Scientist: Our target is dUTP diphosphatase from Actinomycetes: MALGTYRARPAAPSALPYVGNPPTRAHAGDAGLDLTANENTVIPSKGWRLVPTGTKTAIPEGQAGLVCPRSGLAAKHGITVLNAPGIIDAGFRGDIGVVLINHGAKPFEIQAGDRIAQLVVVPFTPLTPVGRPLDTTDRGDGGFGSTGKN

The starting minibinder is: GRELTPAEQRELERREAEFNREYWRAYAKIQKEYQKAYRAFMKEGRKNGDDYLTVQRKTMRAMQPEMNAFFEKFHKLLDEIEAYANR

Backbone model:
Amino acid sequence: MALGTYRARPAAPSALPYVGNPPTRAHAGDAGLDLTANENTVIPSKGWRLVPTGTKTAIPEGQAGLVCPRSGLAAKHGITVLNAPGIIDAGFRGDIGVVLINHGAKPFEIQAGDRIAQLVVVPFTPLTPVGRPLDTTDRGDGGFGSTGKN
Amino acid sequence: GRELTPAEQRELERREAEFNREYWRAYAKIQKEYQKAYRAFMKEGRKNGDDYLTVQRKTMRAMQPEMNAFFEKFHKLLDEIEAYANR
């Protein structure tokens, strides 16, 4: 099957069309758009739940949406996104659902309107994978970072 | 709470470190299996007209036994660590 009809991408639009609950940016310059819960629910301790957001989007061609956890939920409550990053393709028009997992010891209550995840929209380059020997680099197989060997 | 001796604190930290390593290794396997199941149900769902939430619910249902075993195992290990800390 041939790849899509586009070979080059025009400049990304500044707008993200949506239907339903608006994805919002909490601070100017943030990469992520908050996704909110569309229902009340409780995520049991050491349990999981699918939480619909009530948000549908039209990701532009050449871009992908990434459904990512909110750091505050992870750090403070042990709540993360099981399917992170969830890839939303440009052709997807369905309601975005977030599978939340509770690693914590206490049930976590969610109210409709609570921010439960974030959507990050990024451009990508549709490279064709080819099987070839890799060239060498200064980094080689030693990609543990410059600051530590732990 | 009760004060732990320095030796007891070191042992607790060792148990916590081992738990954390095994927990996140097992969780990474769960995430991988979830994505594999999700792709299968998404492919099926495109043929059946399933919406995104239905695909997610089917995936969660299929993954439920593995998730139950994961939570049960690590809940038990966490209880053992807590019992040691409260000795």

How does it sit?

Colleague: Its first helix lies against the target's Leu82, Ile101 and His103, and its second covers the target's Trp48, Leu50 and Phe92. All the structures and binding effects we discuss are computed, not measured.

Scientist: What would you expect Gln31→Lys/Tyr52→Ile to do to binding?

Colleague: The prediction is that it strengthens it, so this becomes the working design. Ile52, in helix 2, keeps tyrosine's contacts with target Phe92 and Ile96 and adds Ile88, suggesting that a branched side chain suits this hydrophobic patch. Lys31, like glutamine, only grazes the target.

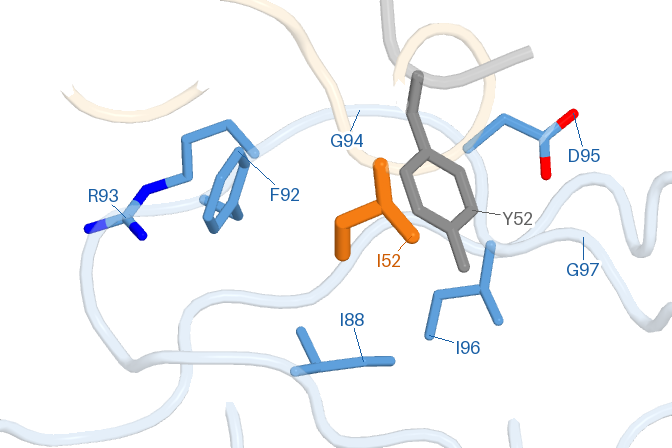
Tyr52→Ile near target Ile88, Phe92 and Ile96, with the old side chain gray, the new one orange and the target blue. Only one of the repeated predictions is pictured each time, with dashes for its possible hydrogen bonds; the text counts only contacts that most of the models share.

Scientist: Give me a call on Tyr27→Phe/Leu78→Asn: keep or cut?

Colleague: Keep; predicted binding improves. Phe27 still meets target Ile101 and His103, so the hydroxyl seems dispensable. Leu78 only brushed target Lys46, and Asn78 has no lasting contact here. The contacts don't explain the gain.

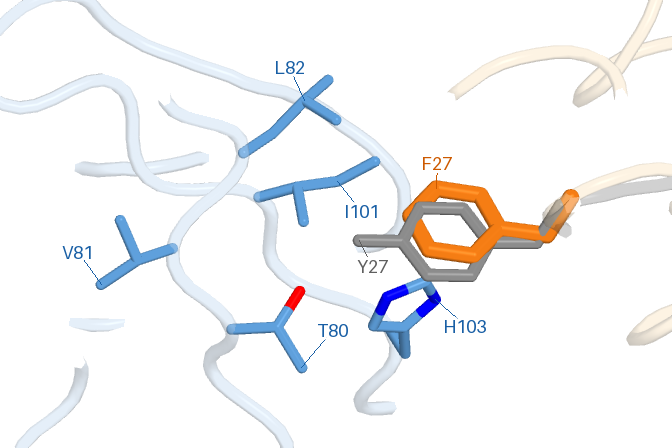
Tyr27→Phe beside target Leu82, Ile101 and His103.

Scientist: Is the Met42→Leu/Pro65→Lys variant predicted to bind more weakly than the working design, or more strongly?

Colleague: Much more weakly, by prediction, with no reliable placement on the target. Met42 rested against target Phe92, and branched leucine may lack its reach. Pro65 made no regular contact, but replacing it could reshape helix 2.

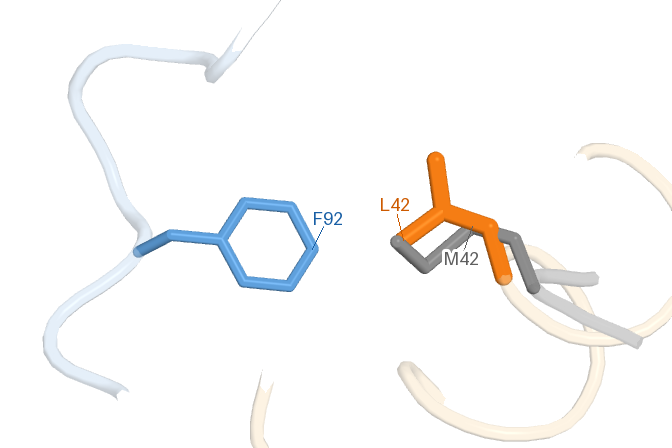
Met42→Leu beside target Phe92.

Scientist: Does Tyr34→Phe/Phe71→Tyr strengthen predicted binding?

Colleague: Yes, in the model, and both carry forward. Tyr71 keeps target Lys46 and Gly47 and trades Ile101 for Pro44 and Trp48; its hydroxyl may suit that strand edge. Residue 34 stays on target Leu82, exchanging Trp48 and Ala84 for Asn83 and Val99. Either swap could be responsible.

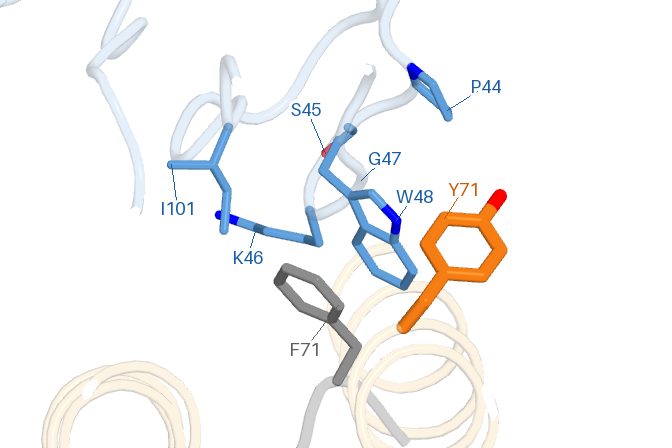
Phe71→Tyr near target Pro44, Lys46, Gly47 and Trp48.

Scientist: Is Tyr23→Phe/Asp51→Glu tolerated without loss of predicted affinity?

Colleague: No, predicted affinity drops sharply. Without the hydroxyl, Phe23 still touches target His103 but loses the hydrogen bond to it and the contact with Lys46. In the binder's loop, the longer Glu51 gives up aspartate's contact with target Gly94. Both losses may matter.

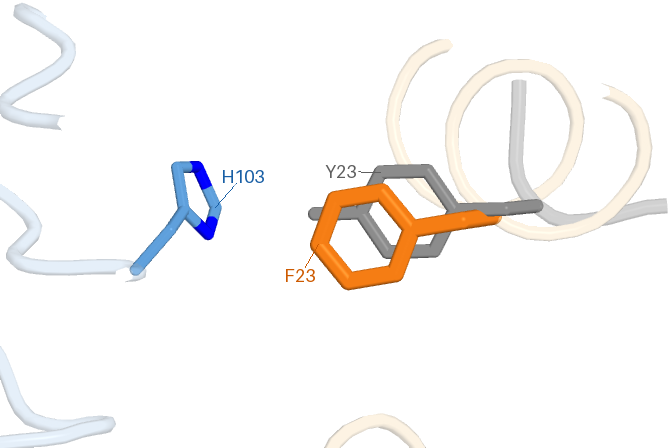
Tyr23→Phe beside target His103, with the old binder laid onto the new pose.

Scientist: If we make Phe27→Tyr/Tyr71→His, are we expected to lose affinity?

Colleague: Yes, computed affinity falls. Residue 27 keeps the same neighbors. His71 hydrogen-bonds to the target backbone at Ser45 and Lys46, but lets go of Pro44, Gly47 and Trp48. Perhaps those bonds cannot make up for the larger ring's coverage.

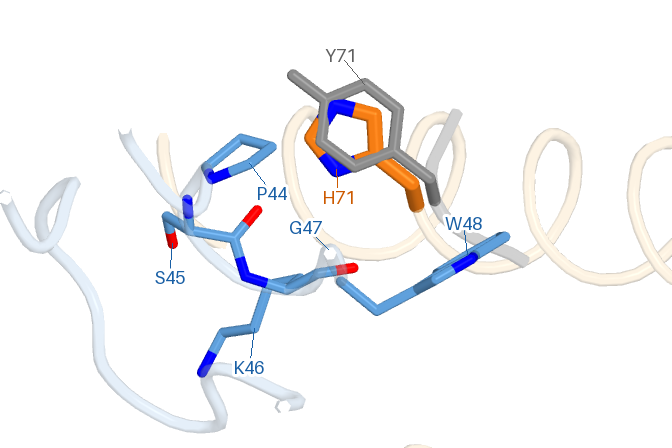
Tyr71→His along target Pro44 to Trp48.

Scientist: What do you expect from Tyr71→Phe/Asn78→Ala?

Colleague: Much weaker predicted binding. Phe71 loses target Pro44 and Trp48. Ala78 loses target Lys46, which Asn78 touches in the working design, and the binder's Phe19 and Tyr23 leave it too. The cluster around that lysine seems to loosen.

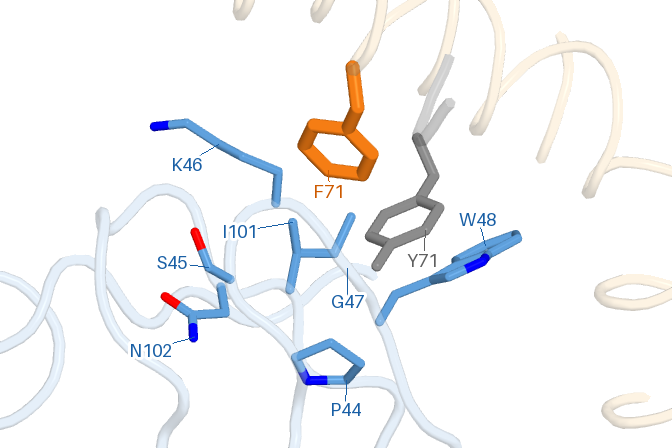
Tyr71→Phe near target Pro44, Lys46 and Trp48.

Scientist: Keep or cut Gln56→Trp/Arg57→Gln?

Colleague: Cut; predicted binding is far worse, and no dependable pose emerges. Gln56 lay against target Leu50 and hydrogen-bonded to the Gly97 backbone, while Arg57 only skimmed Leu50. Tryptophan may be too bulky so close to the strand.

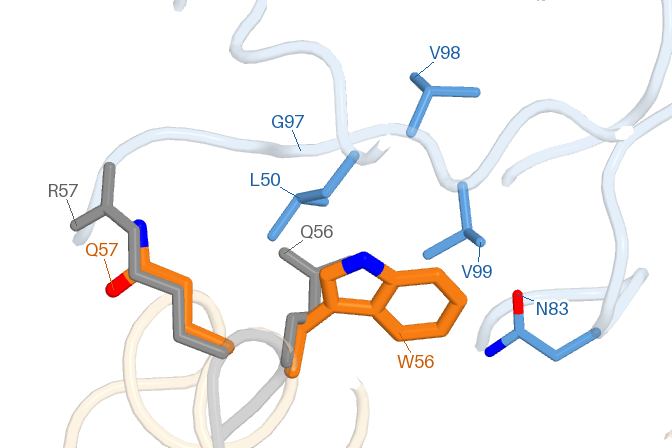
Gln56→Trp/Arg57→Gln near target Leu50 and Gly97, with the variant laid onto the earlier pose.

Scientist: Is Tyr23→Asn/Phe74→Asp weaker or stronger?

Colleague: It is predicted to be far weaker, with its position uncertain. Both rings leaned on target Lys46, and Tyr23 also bonded to His103. Aspartate could in principle pair with lysine, but short polar groups probably cannot replace rings against its long hydrocarbon stem.

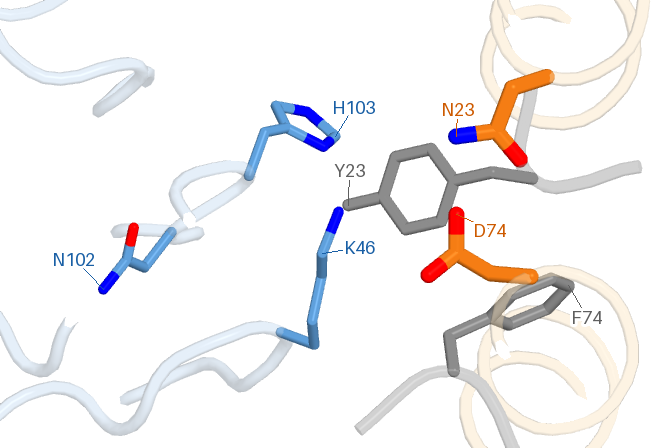
Tyr23→Asn/Phe74→Asp near target Lys46 and His103.

Scientist: Is Leu53→Lys/Tyr71→Val expected to strengthen binding?

Colleague: No, modelled binding is much weaker and the docking is unresolved. Leu53 touched target Leu50 and Asp95, so lysine brings charge beside a hydrophobic residue. Valine is probably too small to span target Pro44 to Trp48 as tyrosine did.

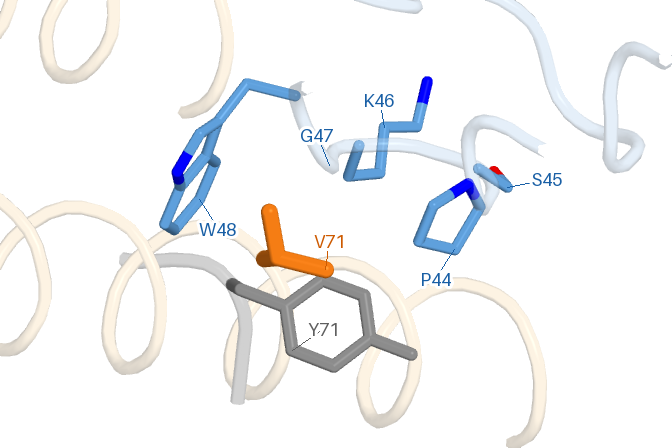
Tyr71→Val along target Pro44 to Trp48, with the variant laid onto the earlier pose.

Scientist: Is Gln56→Asn/Phe74→Tyr tolerated?

Colleague: Yes, and predicted affinity even improves, so both stay. Asn56 keeps the bond to target Gly97 and shifts toward Val99, while Tyr74 remains on target Lys46. The binder's Asp51 and Ile52 gain hydrogen bonds to the target's Asp95 backbone. The shorter amide may let helix 2 settle closer.

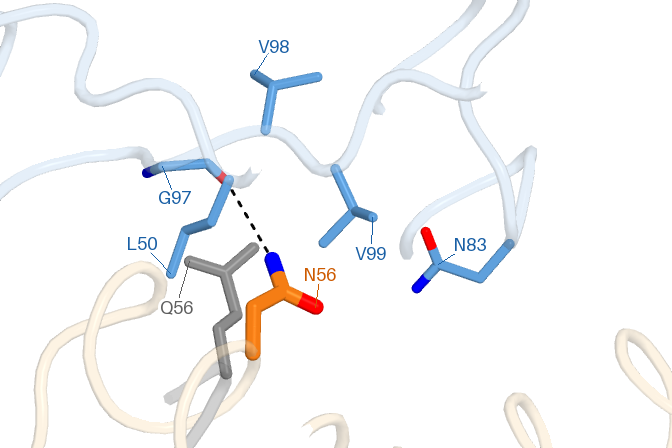
Gln56→Asn near target Leu50, Gly97 and Val99.

Scientist: Do we lose computed affinity with Phe19→Asn/Tyr71→Phe?

Colleague: Yes, the predicted loss is large. Asn19 drops phenylalanine's contact with target Lys46, and Phe71 trades target Pro44 for Ile101. The binder's Asn78 also loses its hold on target Ser45 and Lys46, again suggesting that this cluster works as a unit.

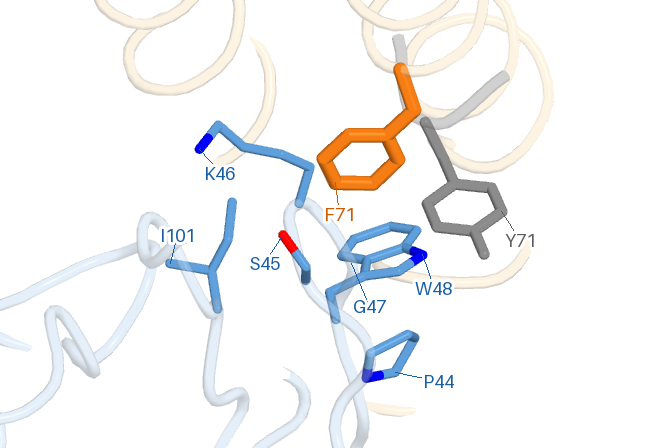
Tyr71→Phe near target Pro44, Trp48 and Ile101.

Scientist: What would you expect Tyr23→Lys/Glu82→Asp to do to binding?

Colleague: Probably weaken it greatly; the model cannot place it with confidence. Lysine removes the ring that bonded to target His103 and puts positive charge near target Lys46. The binder's Glu82 hardly reached target Ala105, so I suspect position 23 more.

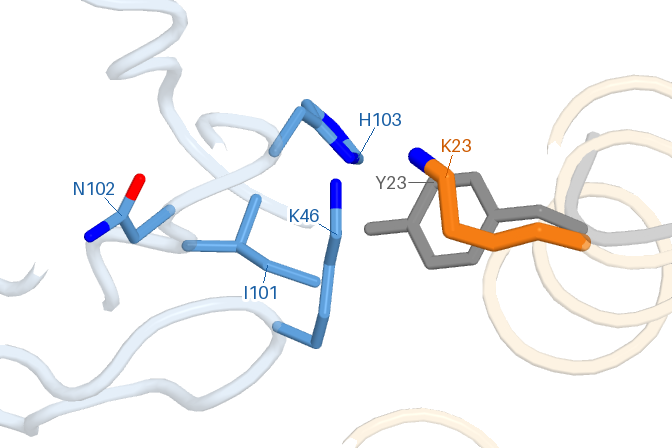
Tyr23→Lys near target Lys46 and His103, with the variant laid onto the earlier pose.

Scientist: Your call on Ile52→Asp/Asn56→Asp?

Colleague: Cut; computed binding is far worse, with no trustworthy pose. Ile52 sat against target Ile88 and Phe92, a poor setting for charge. Asp56 cannot donate a side-chain hydrogen bond to target Gly97, and both carboxylates may be repelled by target Asp95.

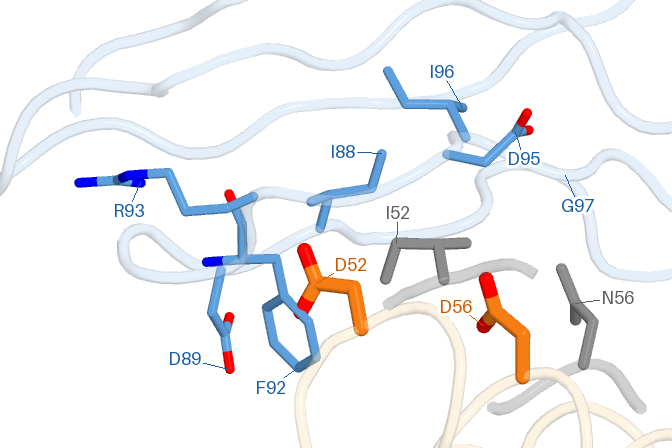
Ile52→Asp/Asn56→Asp near target Ile88, Phe92, Asp95 and Gly97, with the variant laid onto the earlier pose.

Scientist: Is the Lys32→Ala/Met60→Leu variant predicted to bind more weakly or more strongly?

Colleague: More strongly, by prediction, and it becomes the working design. Leu60 keeps methionine's contacts with target Leu50 and Val99 and adds Trp48, plausibly filling that hydrophobic patch better. Residue 32 has no stable target contact either way, though alanine may steady the helix.

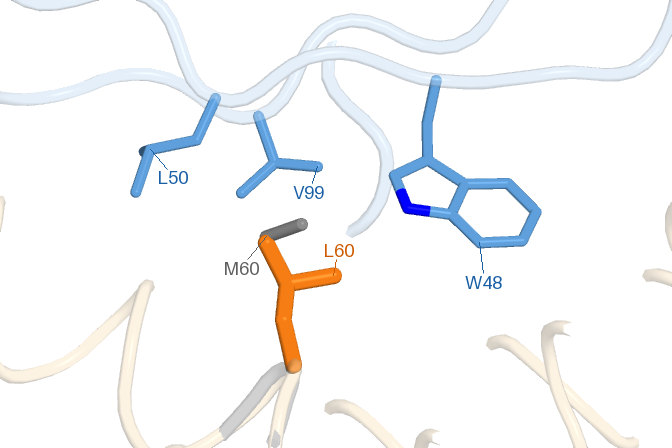
Met60→Leu among target Trp48, Leu50 and Val99.

Scientist: Does Lys31→Arg/Arg46→Gly strengthen modelled binding?

Colleague: No, it is predicted to be much weaker, with no clear docking. In the working design, Lys31 bonds to the target's Ala84 backbone, and the binder's Arg46 forms a salt bridge with target Asp89. Glycine removes that bridge and may fray helix 1, while arginine may crowd position 31.

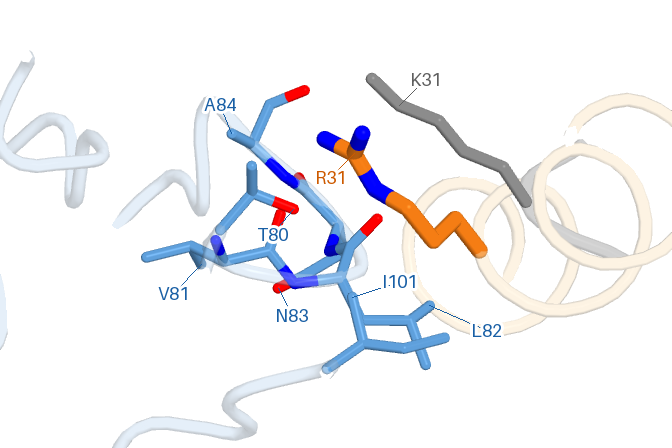
Lys31→Arg near target Asn83 and Ala84, with the variant laid onto the earlier pose.

Scientist: Is Tyr38→Arg/Leu53→Ile tolerated?

Colleague: No, modelled affinity falls steeply and the pose is in doubt. Tyr38 hydrogen-bonded to the target's Ile87 backbone. Leu53 nestled among target Leu50, Pro52, Asp95 and Gly97, where isoleucine's branch near the backbone may fit poorly. Either swap could account for it.

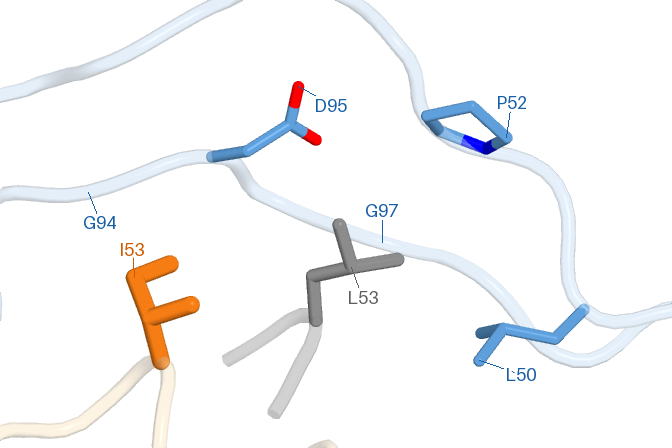
Leu53→Ile near target Leu50, Pro52 and Asp95, with the variant laid onto the earlier pose.

Scientist: If we make Asp51→Val/Tyr71→Glu, are we expected to lose affinity?

Colleague: Yes, heavily by prediction, and no convincing pose remains. Asp51 touched target Gly94 and bonded to the Asp95 backbone, which valine's side chain cannot do. Glu71 offers charge near target Lys46 but no ring to cover Pro44 and Trp48.

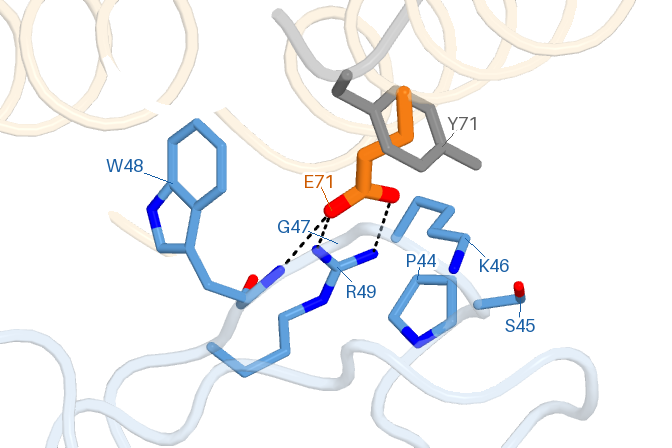
Tyr71→Glu near target Pro44, Lys46 and Trp48.

Scientist: Which design comes out best?

Colleague: The one from the Lys32→Ala/Met60→Leu step, with a confidently modelled interface and far better predicted binding than the start: GRELTPAEQRELERREAEFNREYWRAFAKIKAEFQKAYRAFMKEGRKNGDDILTVNRKTLRAMQPEMNAFYEKYHKLNDEIEAYANR

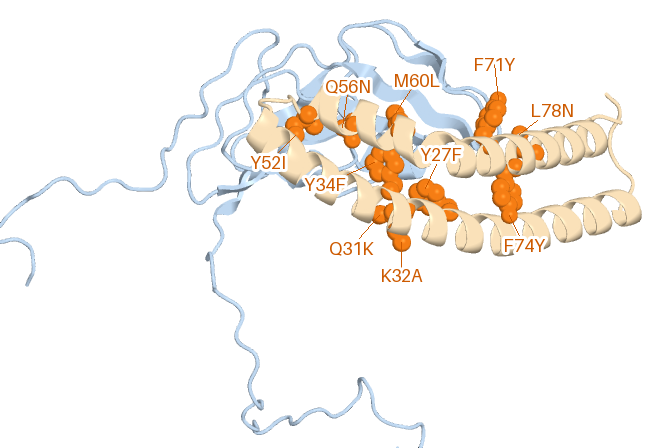
The final complex, with the target pale blue, the binder pale orange and the side chains that differ from the start as orange spheres.

Scientist: So what does this target want?

Colleague: The swaps came in pairs, so each position's role is an inference. The predictions favor aromatic binder residues around target Lys46 and His103: Phe19, Tyr23, Tyr71 and Tyr74, supported by Asn78. They favor nonpolar side chains on the hydrophobic patches, with Phe27 and Phe34 on target Leu82, Met42 and Ile52 on target Phe92, and Leu53 and Leu60 on target Leu50. The binder's Lys31, Tyr38, Asp51 and Asn56 supply hydrogen bonds to the target backbone, and its Arg46 pairs with target Asp89. The predictions argue against replacing tyrosine at binder positions 23 or 71, putting charge at 52 or 53, or placing a bulky or acidic side chain at 56.